# Binding a bacteriocin immunity protein: nonpolar surface among charged side chains

How can a binder cover exposed nonpolar side chains while also accommodating the charged and polar groups beside them? The target, a bacteriocin immunity protein from Ligilactobacillus, poses this problem at a largely helical site where leucines, isoleucines and aromatic rings lie among arginines, lysines and glutamines. Burying hydrocarbon is generally favorable, but a polar group taken out of water needs a new partner.

Target sequence: MTKITEAEIMNEVYDLILNANVTQDERAILVNFKNRVTDKNFANELMGLAAGLRQLGIKNLAAQKKMSLETSAFYKKIAAYGQRELNWARGLAMIGVIF

The starting design is a helical minibinder of 91 residues: SKVRLLERELIALMPKVVIFLQAAQAEGASEATWLEAIKVGRKEIKSLVRQIEELGGDPKVLREGREFLRLLDEVEEAVRELHARLAAAAQ

A model of the two together, with the target as the first chain:
Amino acid sequence: MTKITEAEIMNEVYDLILNANVTQDERAILVNFKNRVTDKNFANELMGLAAGLRQLGIKNLAAQKKMSLETSAFYKKIAAYGQRELNWARGLAMIGVIF
Amino acid sequence: SKVRLLERELIALMPKVVIFLQAAQAEGASEATWLEAIKVGRKEIKSLVRQIEELGGDPKVLREGREFLRLLDEVEEAVRELHARLAAAAQ
């Protein structure tokens, strides 16, 4: 039920980028998000970050590699956030069309 | 609308499959456990992709779903290869 804030997400992204246990592939995805995100596009970029980490996770599984514990924990948090944002936006658009 | 609900379900299901498979990897799950999880995930994702496509859903969502299915096939290949090597090494 815990909803992570935008500030908490950004703080964790910065922490992960500097964390020695984070792999180069994970760091590249996190850096790309950091460099692209703005106040205007946060939800869209976060959904992109979640999708990117999902794709890396399943590619790692195929290669018999593991995502770092730190990035995996972060991914679990934002996978729920991206899902809720998508549900809200699409659900509200369908209901809101009746206005 | 039905197509927006199906898209939501697909987007929600893909990370659940990855998270389950990552837990299976961490626990050293048996080949049978891997293959059953992949089979269930593939079946559900294929069904959602087909229904979304039939209803003219978002091309971006369809591409993500199809790519995920391709990656699941790669995971299955890797699991089978790993367990074949383990079986050979045990003899």

All structures and effects on binding here come from computational prediction, and none is measured. Each mutant makes one substitution in the binder and is compared with the best design so far, from which it is built.

## Helix 3 and the beginning of helix 1

F68N, in binder helix 3, is expected to hurt binding. The phenylalanine lies against target R54 and I58, where a flat ring suits both the arginine and the branched hydrocarbon. Asparagine is smaller and polar, and probably covers this surface poorly, although the mutant cannot be placed reliably on the target. F68 stays.

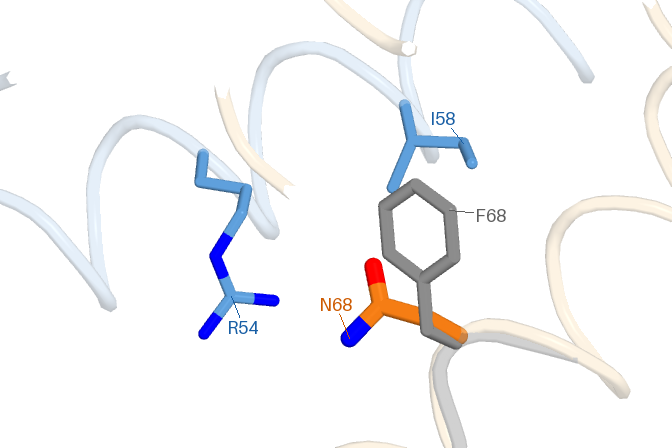
F68N laid onto the earlier design's pose, with the old side chain in gray, the new one in orange and target R54 and I58 in blue. Here and below, any dashes link polar atoms that lie close in one sampled model; the description keeps to bonds found in a majority of the models.

In helix 1, R8L is predicted to boost binding. The arginine touches target N87, whereas leucine rests against target E85 and L86, plausibly giving L86 a better nonpolar partner. Other contacts shift too: binder E9 gains packing against target L86 and a salt bridge to R90, binder P15 meets target R54, and binder L82 leaves target Q64. R8L is carried forward.

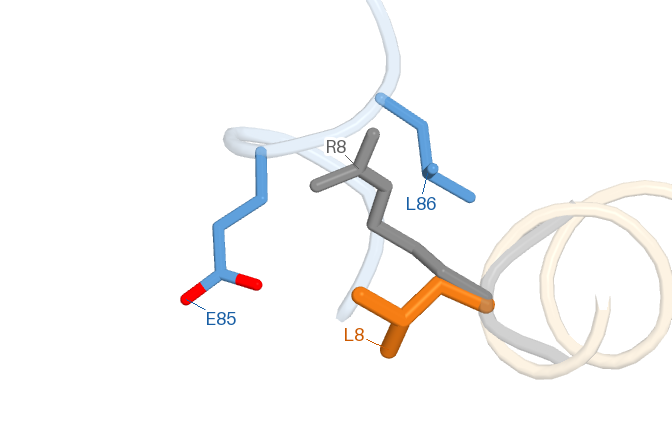
R8L beside target E85 and L86, with the old binder laid onto the new pose.

## The middle and far end of helix 1

L21A is predicted to diminish binding sharply. Binder L21 contacts target L61, as do binder Q22, Q25, W34 and V75. Alanine favors a helix but offers only a methyl group, so it likely leaves a gap in this cluster. No dependable complex emerges, and the leucine is retained.

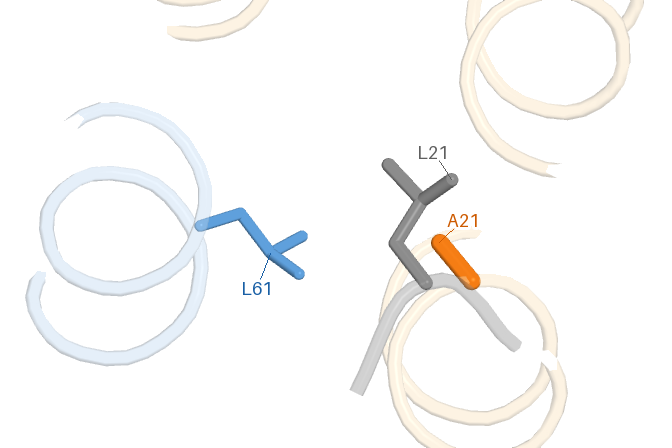
L21A next to target L61.

A large loss of binding is also predicted for I11K. Binder I11 has no consistent contact with the target, and the mutant's placement is uncertain, so contacts do not explain the result. One possibility is that isoleucine supports the binder's own fold where a charge is poorly tolerated.

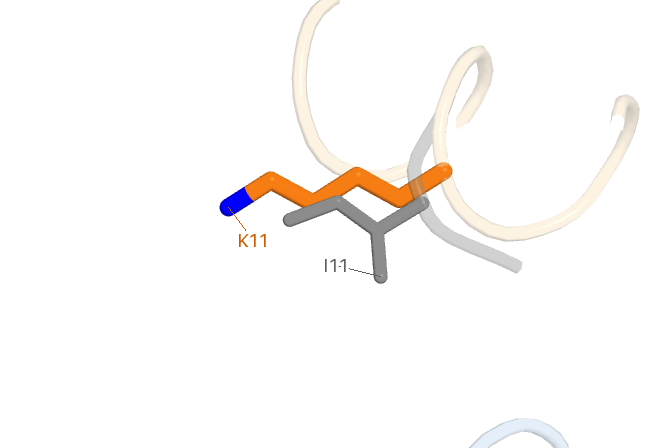
I11K, with no target residue close enough to be drawn.

The opposite exchange, lysine to isoleucine in K16I, is expected to hurt badly. Binder K16 only grazes target Q83, I95 and F99. A nonpolar replacement might seem suited to the latter two, yet the mutant has no convincing bound arrangement. Isoleucine branches at its beta carbon, close to the backbone, and may fit less easily than a long, flexible lysine.

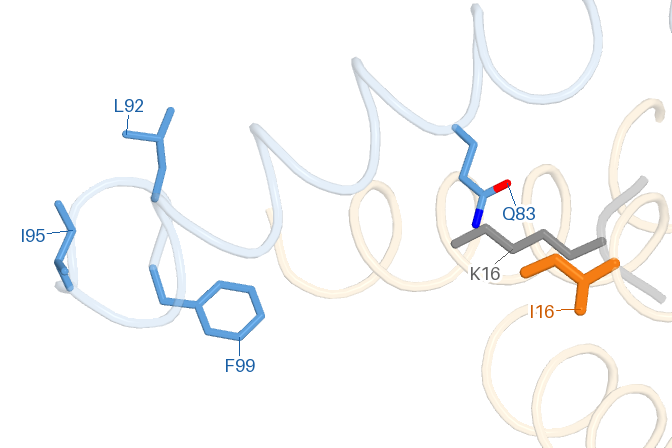
K16I with target Q83, L92, I95 and F99.

With Q25Y, predicted binding diminishes greatly. The glutamine lies against target L61 and K66 and forms a hydrogen bond to the backbone of target K65, in a loop. Tyrosine can form hydrogen bonds too, but its bulky ring would hold the polar group in a different place. That mismatch remains an inference, since the mutant's position on the target is unresolved.

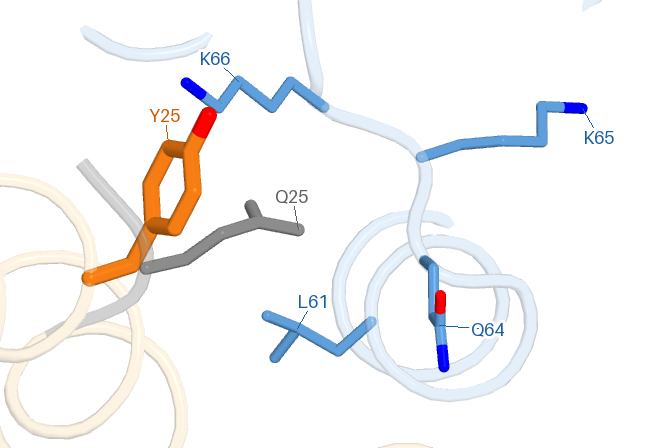
Q25Y laid onto the earlier design's pose, near target L61, Q64, K65 and K66.

V17I adds a single carbon and is expected to hurt. Binder V17 packs against F99, the target's terminal residue, while isoleucine keeps no stable target contact. Both side chains are nonpolar and beta-branched, which points to size or shape as the difficulty. A larger side chain does not necessarily make more contact.

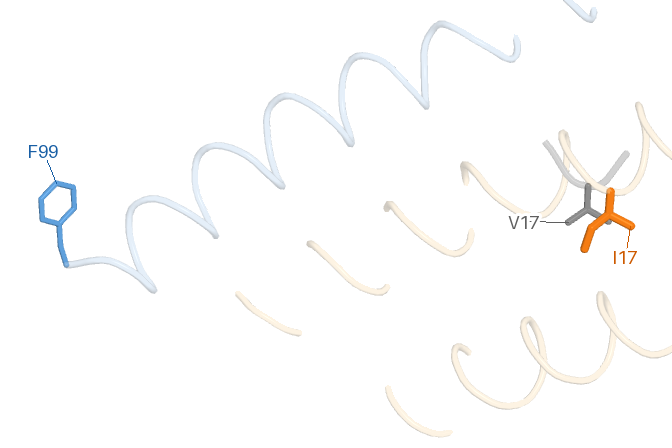
V17I beside target F99.

Q25A is predicted to diminish binding severely, and yields no trustworthy pose. Alanine cannot supply the side-chain hydrogen bond to the backbone of target K65, and has less reach toward target L61 and K66. Since both a larger and a smaller residue fare poorly, glutamine's combination of length and amide chemistry appears to matter.

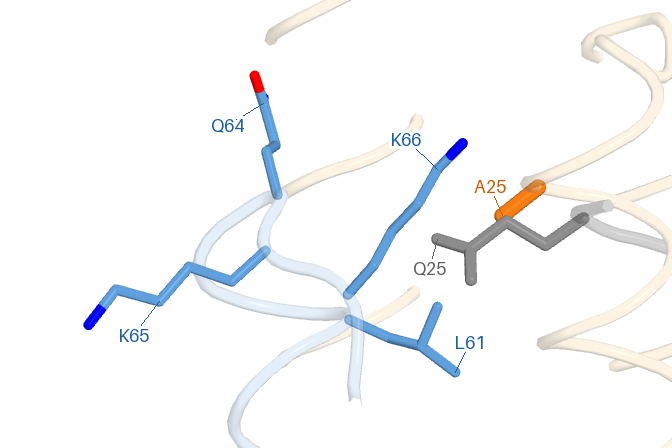
Q25A with target L61, Q64, K65 and K66.

## Helix 1 facing target R54 and the C-terminal region

M14Q is expected to hurt binding. Binder M14 lies against target R54, and glutamine keeps that contact while adding a hydrogen bond to the arginine. The new bond may not repay the cost of taking an amide out of water, a cost that methionine largely avoids. The best design so far still carries only R8L.

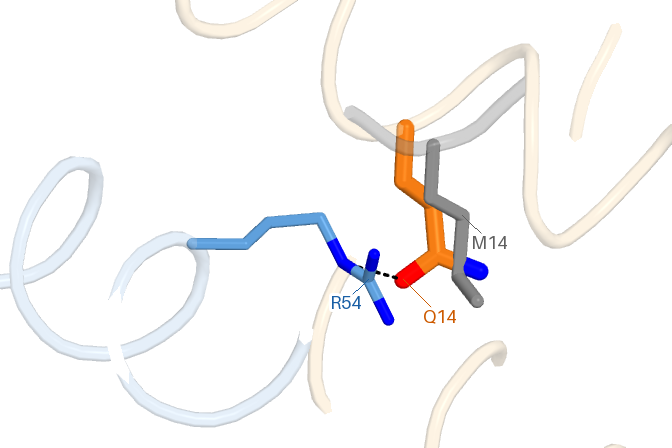
M14Q next to target R54.

A boost in binding is predicted for E9S. The glutamate contacts target L86 and forms a salt bridge with R90, whereas serine merely brushes target L92. Elsewhere, however, binder L5 now meets target W88, and binder L13 meets target I95. The smaller, uncharged residue may let these leucines settle into packing worth more than the salt bridge. E9S joins R8L in the best design so far.

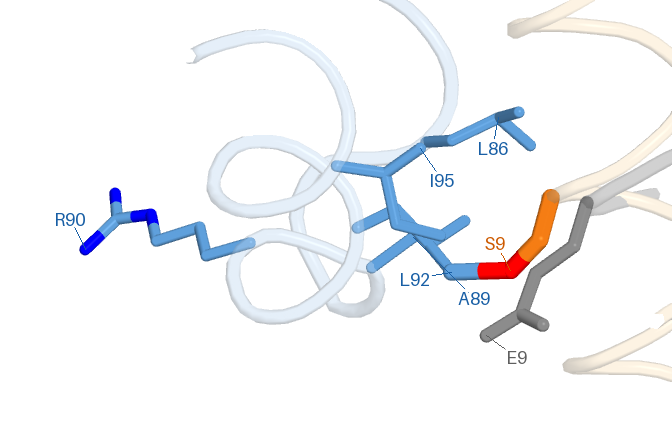
E9S among target L86, A89, R90, L92 and I95.

M14F is expected to hurt a great deal. It replaces the methionine lying against target R54 with a rigid ring, and no reliable bound structure results. Together with M14Q, this suggests that the position needs a side chain both nonpolar and flexible. Binder F68 touches the same arginine, so knowing the target partner alone is not enough to choose a residue.

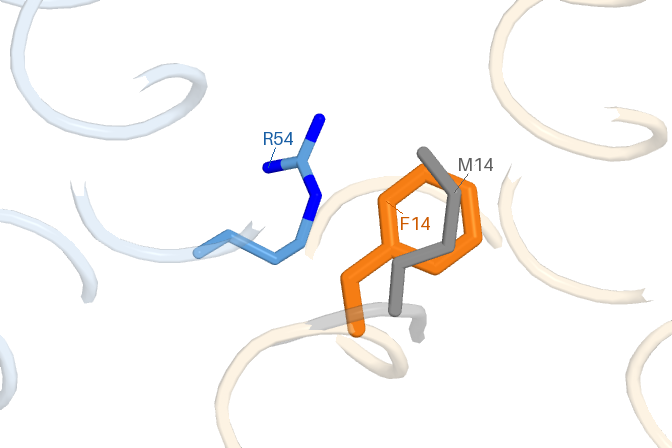
M14F beside target R54.

Near the start of helix 1, L5E is predicted to diminish binding strongly. The leucine rests against target W88, but glutamate finds no lasting partner, and binder V17 also loses its contact with target F99. Replacing hydrocarbon with a carboxylate probably disrupts local packing, and may loosen the hold on the target's C-terminal region more widely.

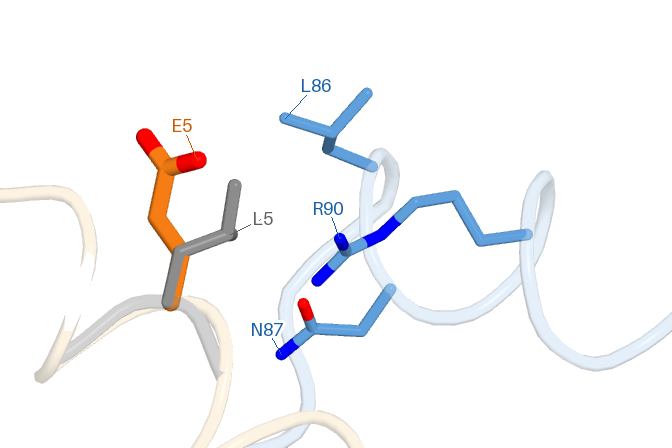
L5E near target L86, N87 and R90, with the old binder laid onto the new pose.

## Helices 1 and 3 across the site

L21G brings a steep fall in predicted binding, with no well-defined complex. Glycine removes the whole side chain that meets target L61, and it also tends to destabilize helices. Because helix-friendly alanine does very poorly here too, lost packing is the simplest explanation for both mutants.

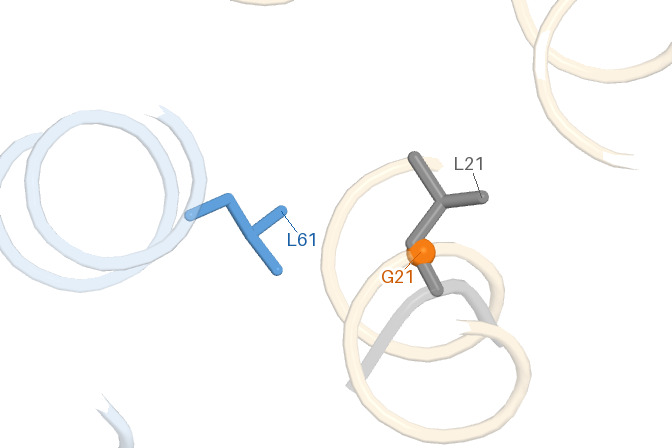
L21G next to target L61.

K16V is expected to hurt substantially. In the best design so far, binder K16 makes only glancing contact with target Q83 and F99. Valine does pack against F99, but binder L13 loses target I95. As with isoleucine, branching near the backbone may disturb the fit. Both substitutions also remove a positive charge, so shape and charge cannot be separated as causes.

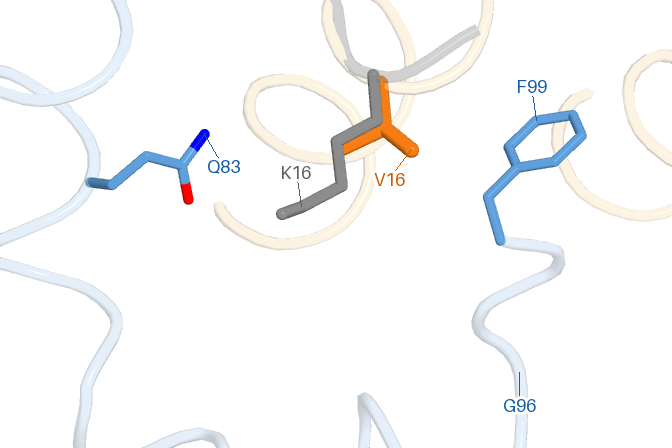
K16V with target Q83, G96 and F99.

P15D is predicted to boost binding greatly. The proline simply touches target R54. Aspartate packs against target R54, Y75 and A79, forming a salt bridge with R54 and a hydrogen bond to Y75. Binder V18 also reaches target Y75, and binder Q22 gains a hydrogen bond to target S72, while binder L5 and L72 lose target W88 and I58, respectively.

The short carboxylate seems well matched to a spot that offers both a positive charge and a hydroxyl donor. Removing proline may also help by restoring a backbone NH within helix 1. P15D is carried forward with R8L and E9S.

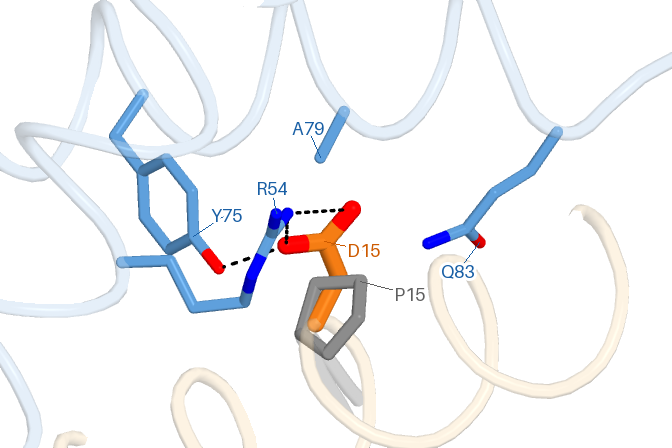
P15D among target R54, Y75, A79 and Q83.

In helix 3, L71M is expected to leave binding about unchanged. Methionine contacts target I58 and K59 just as leucine does, suggesting that either nonpolar chain can cover this patch. The hydrogen bond from binder Q22 to target S72 disappears without an evident penalty. With no advantage to methionine, L71 stays.

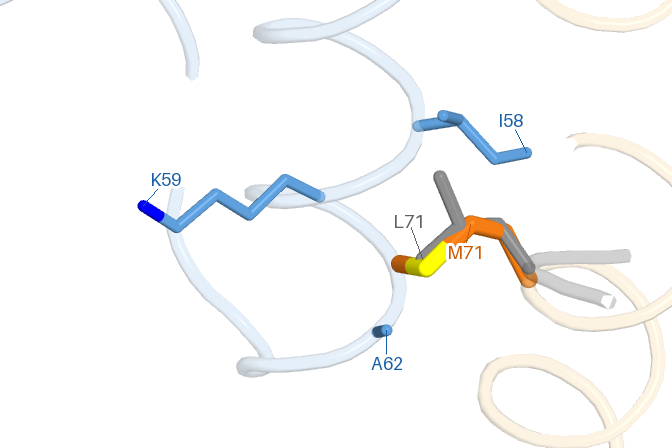
L71M beside target I58, K59 and A62.

## The whole interface

The best design overall combines R8L, E9S and P15D. It is predicted to bind far better than the starting design, and its interface is modelled with confidence.

Its sequence is: SKVRLLELSLIALMDKVVIFLQAAQAEGASEATWLEAIKVGRKEIKSLVRQIEELGGDPKVLREGREFLRLLDEVEEAVRELHARLAAAAQ

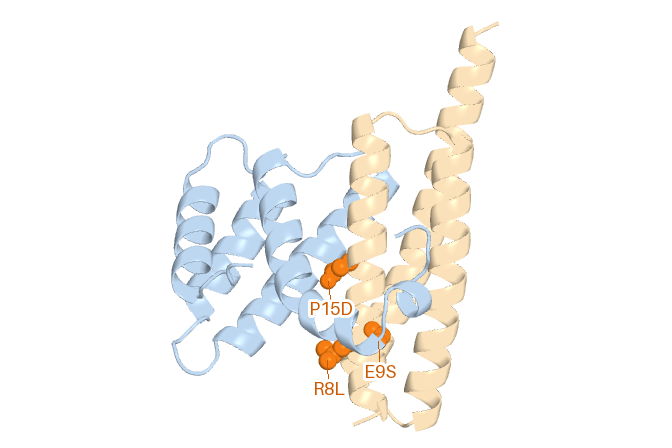
The final complex, with the target in pale blue, the binder in pale orange and the side chains changed by R8L, E9S and P15D as orange spheres.

The predictions favor a binder that combines nonpolar packing with well-placed polar groups, chiefly along helix 1. Around target R54, they favor aspartate at binder position 15, where it also bonds to target Y75, along with flexible binder M14 and aromatic F68. Around target L61, they favor a full leucine side chain at binder position 21 and a glutamine at 25 that reaches the backbone of target K65. Binder position 71 accepts leucine or methionine against target I58 and K59.

Toward the target's C-terminal region, the preferred binder residues are leucine at 5 and 8, a small serine at 9, lysine at 16 and valine at 17. In the final model, binder L5 and L8 meet target R90 and L86, respectively, while binder L13, K16, V17 and F20 gather around target F99.

The predictions argue against shortening binder L21, exchanging Q25 for a ring or a methyl group, placing glutamate at 5 or lysine at 11, and putting a beta-branched nonpolar residue at 16. They also disfavor amides at 14 and 68, a ring at 14 and extra bulk at 17. A hydrogen bond or salt bridge appears most useful here when it fits together with the packing around it.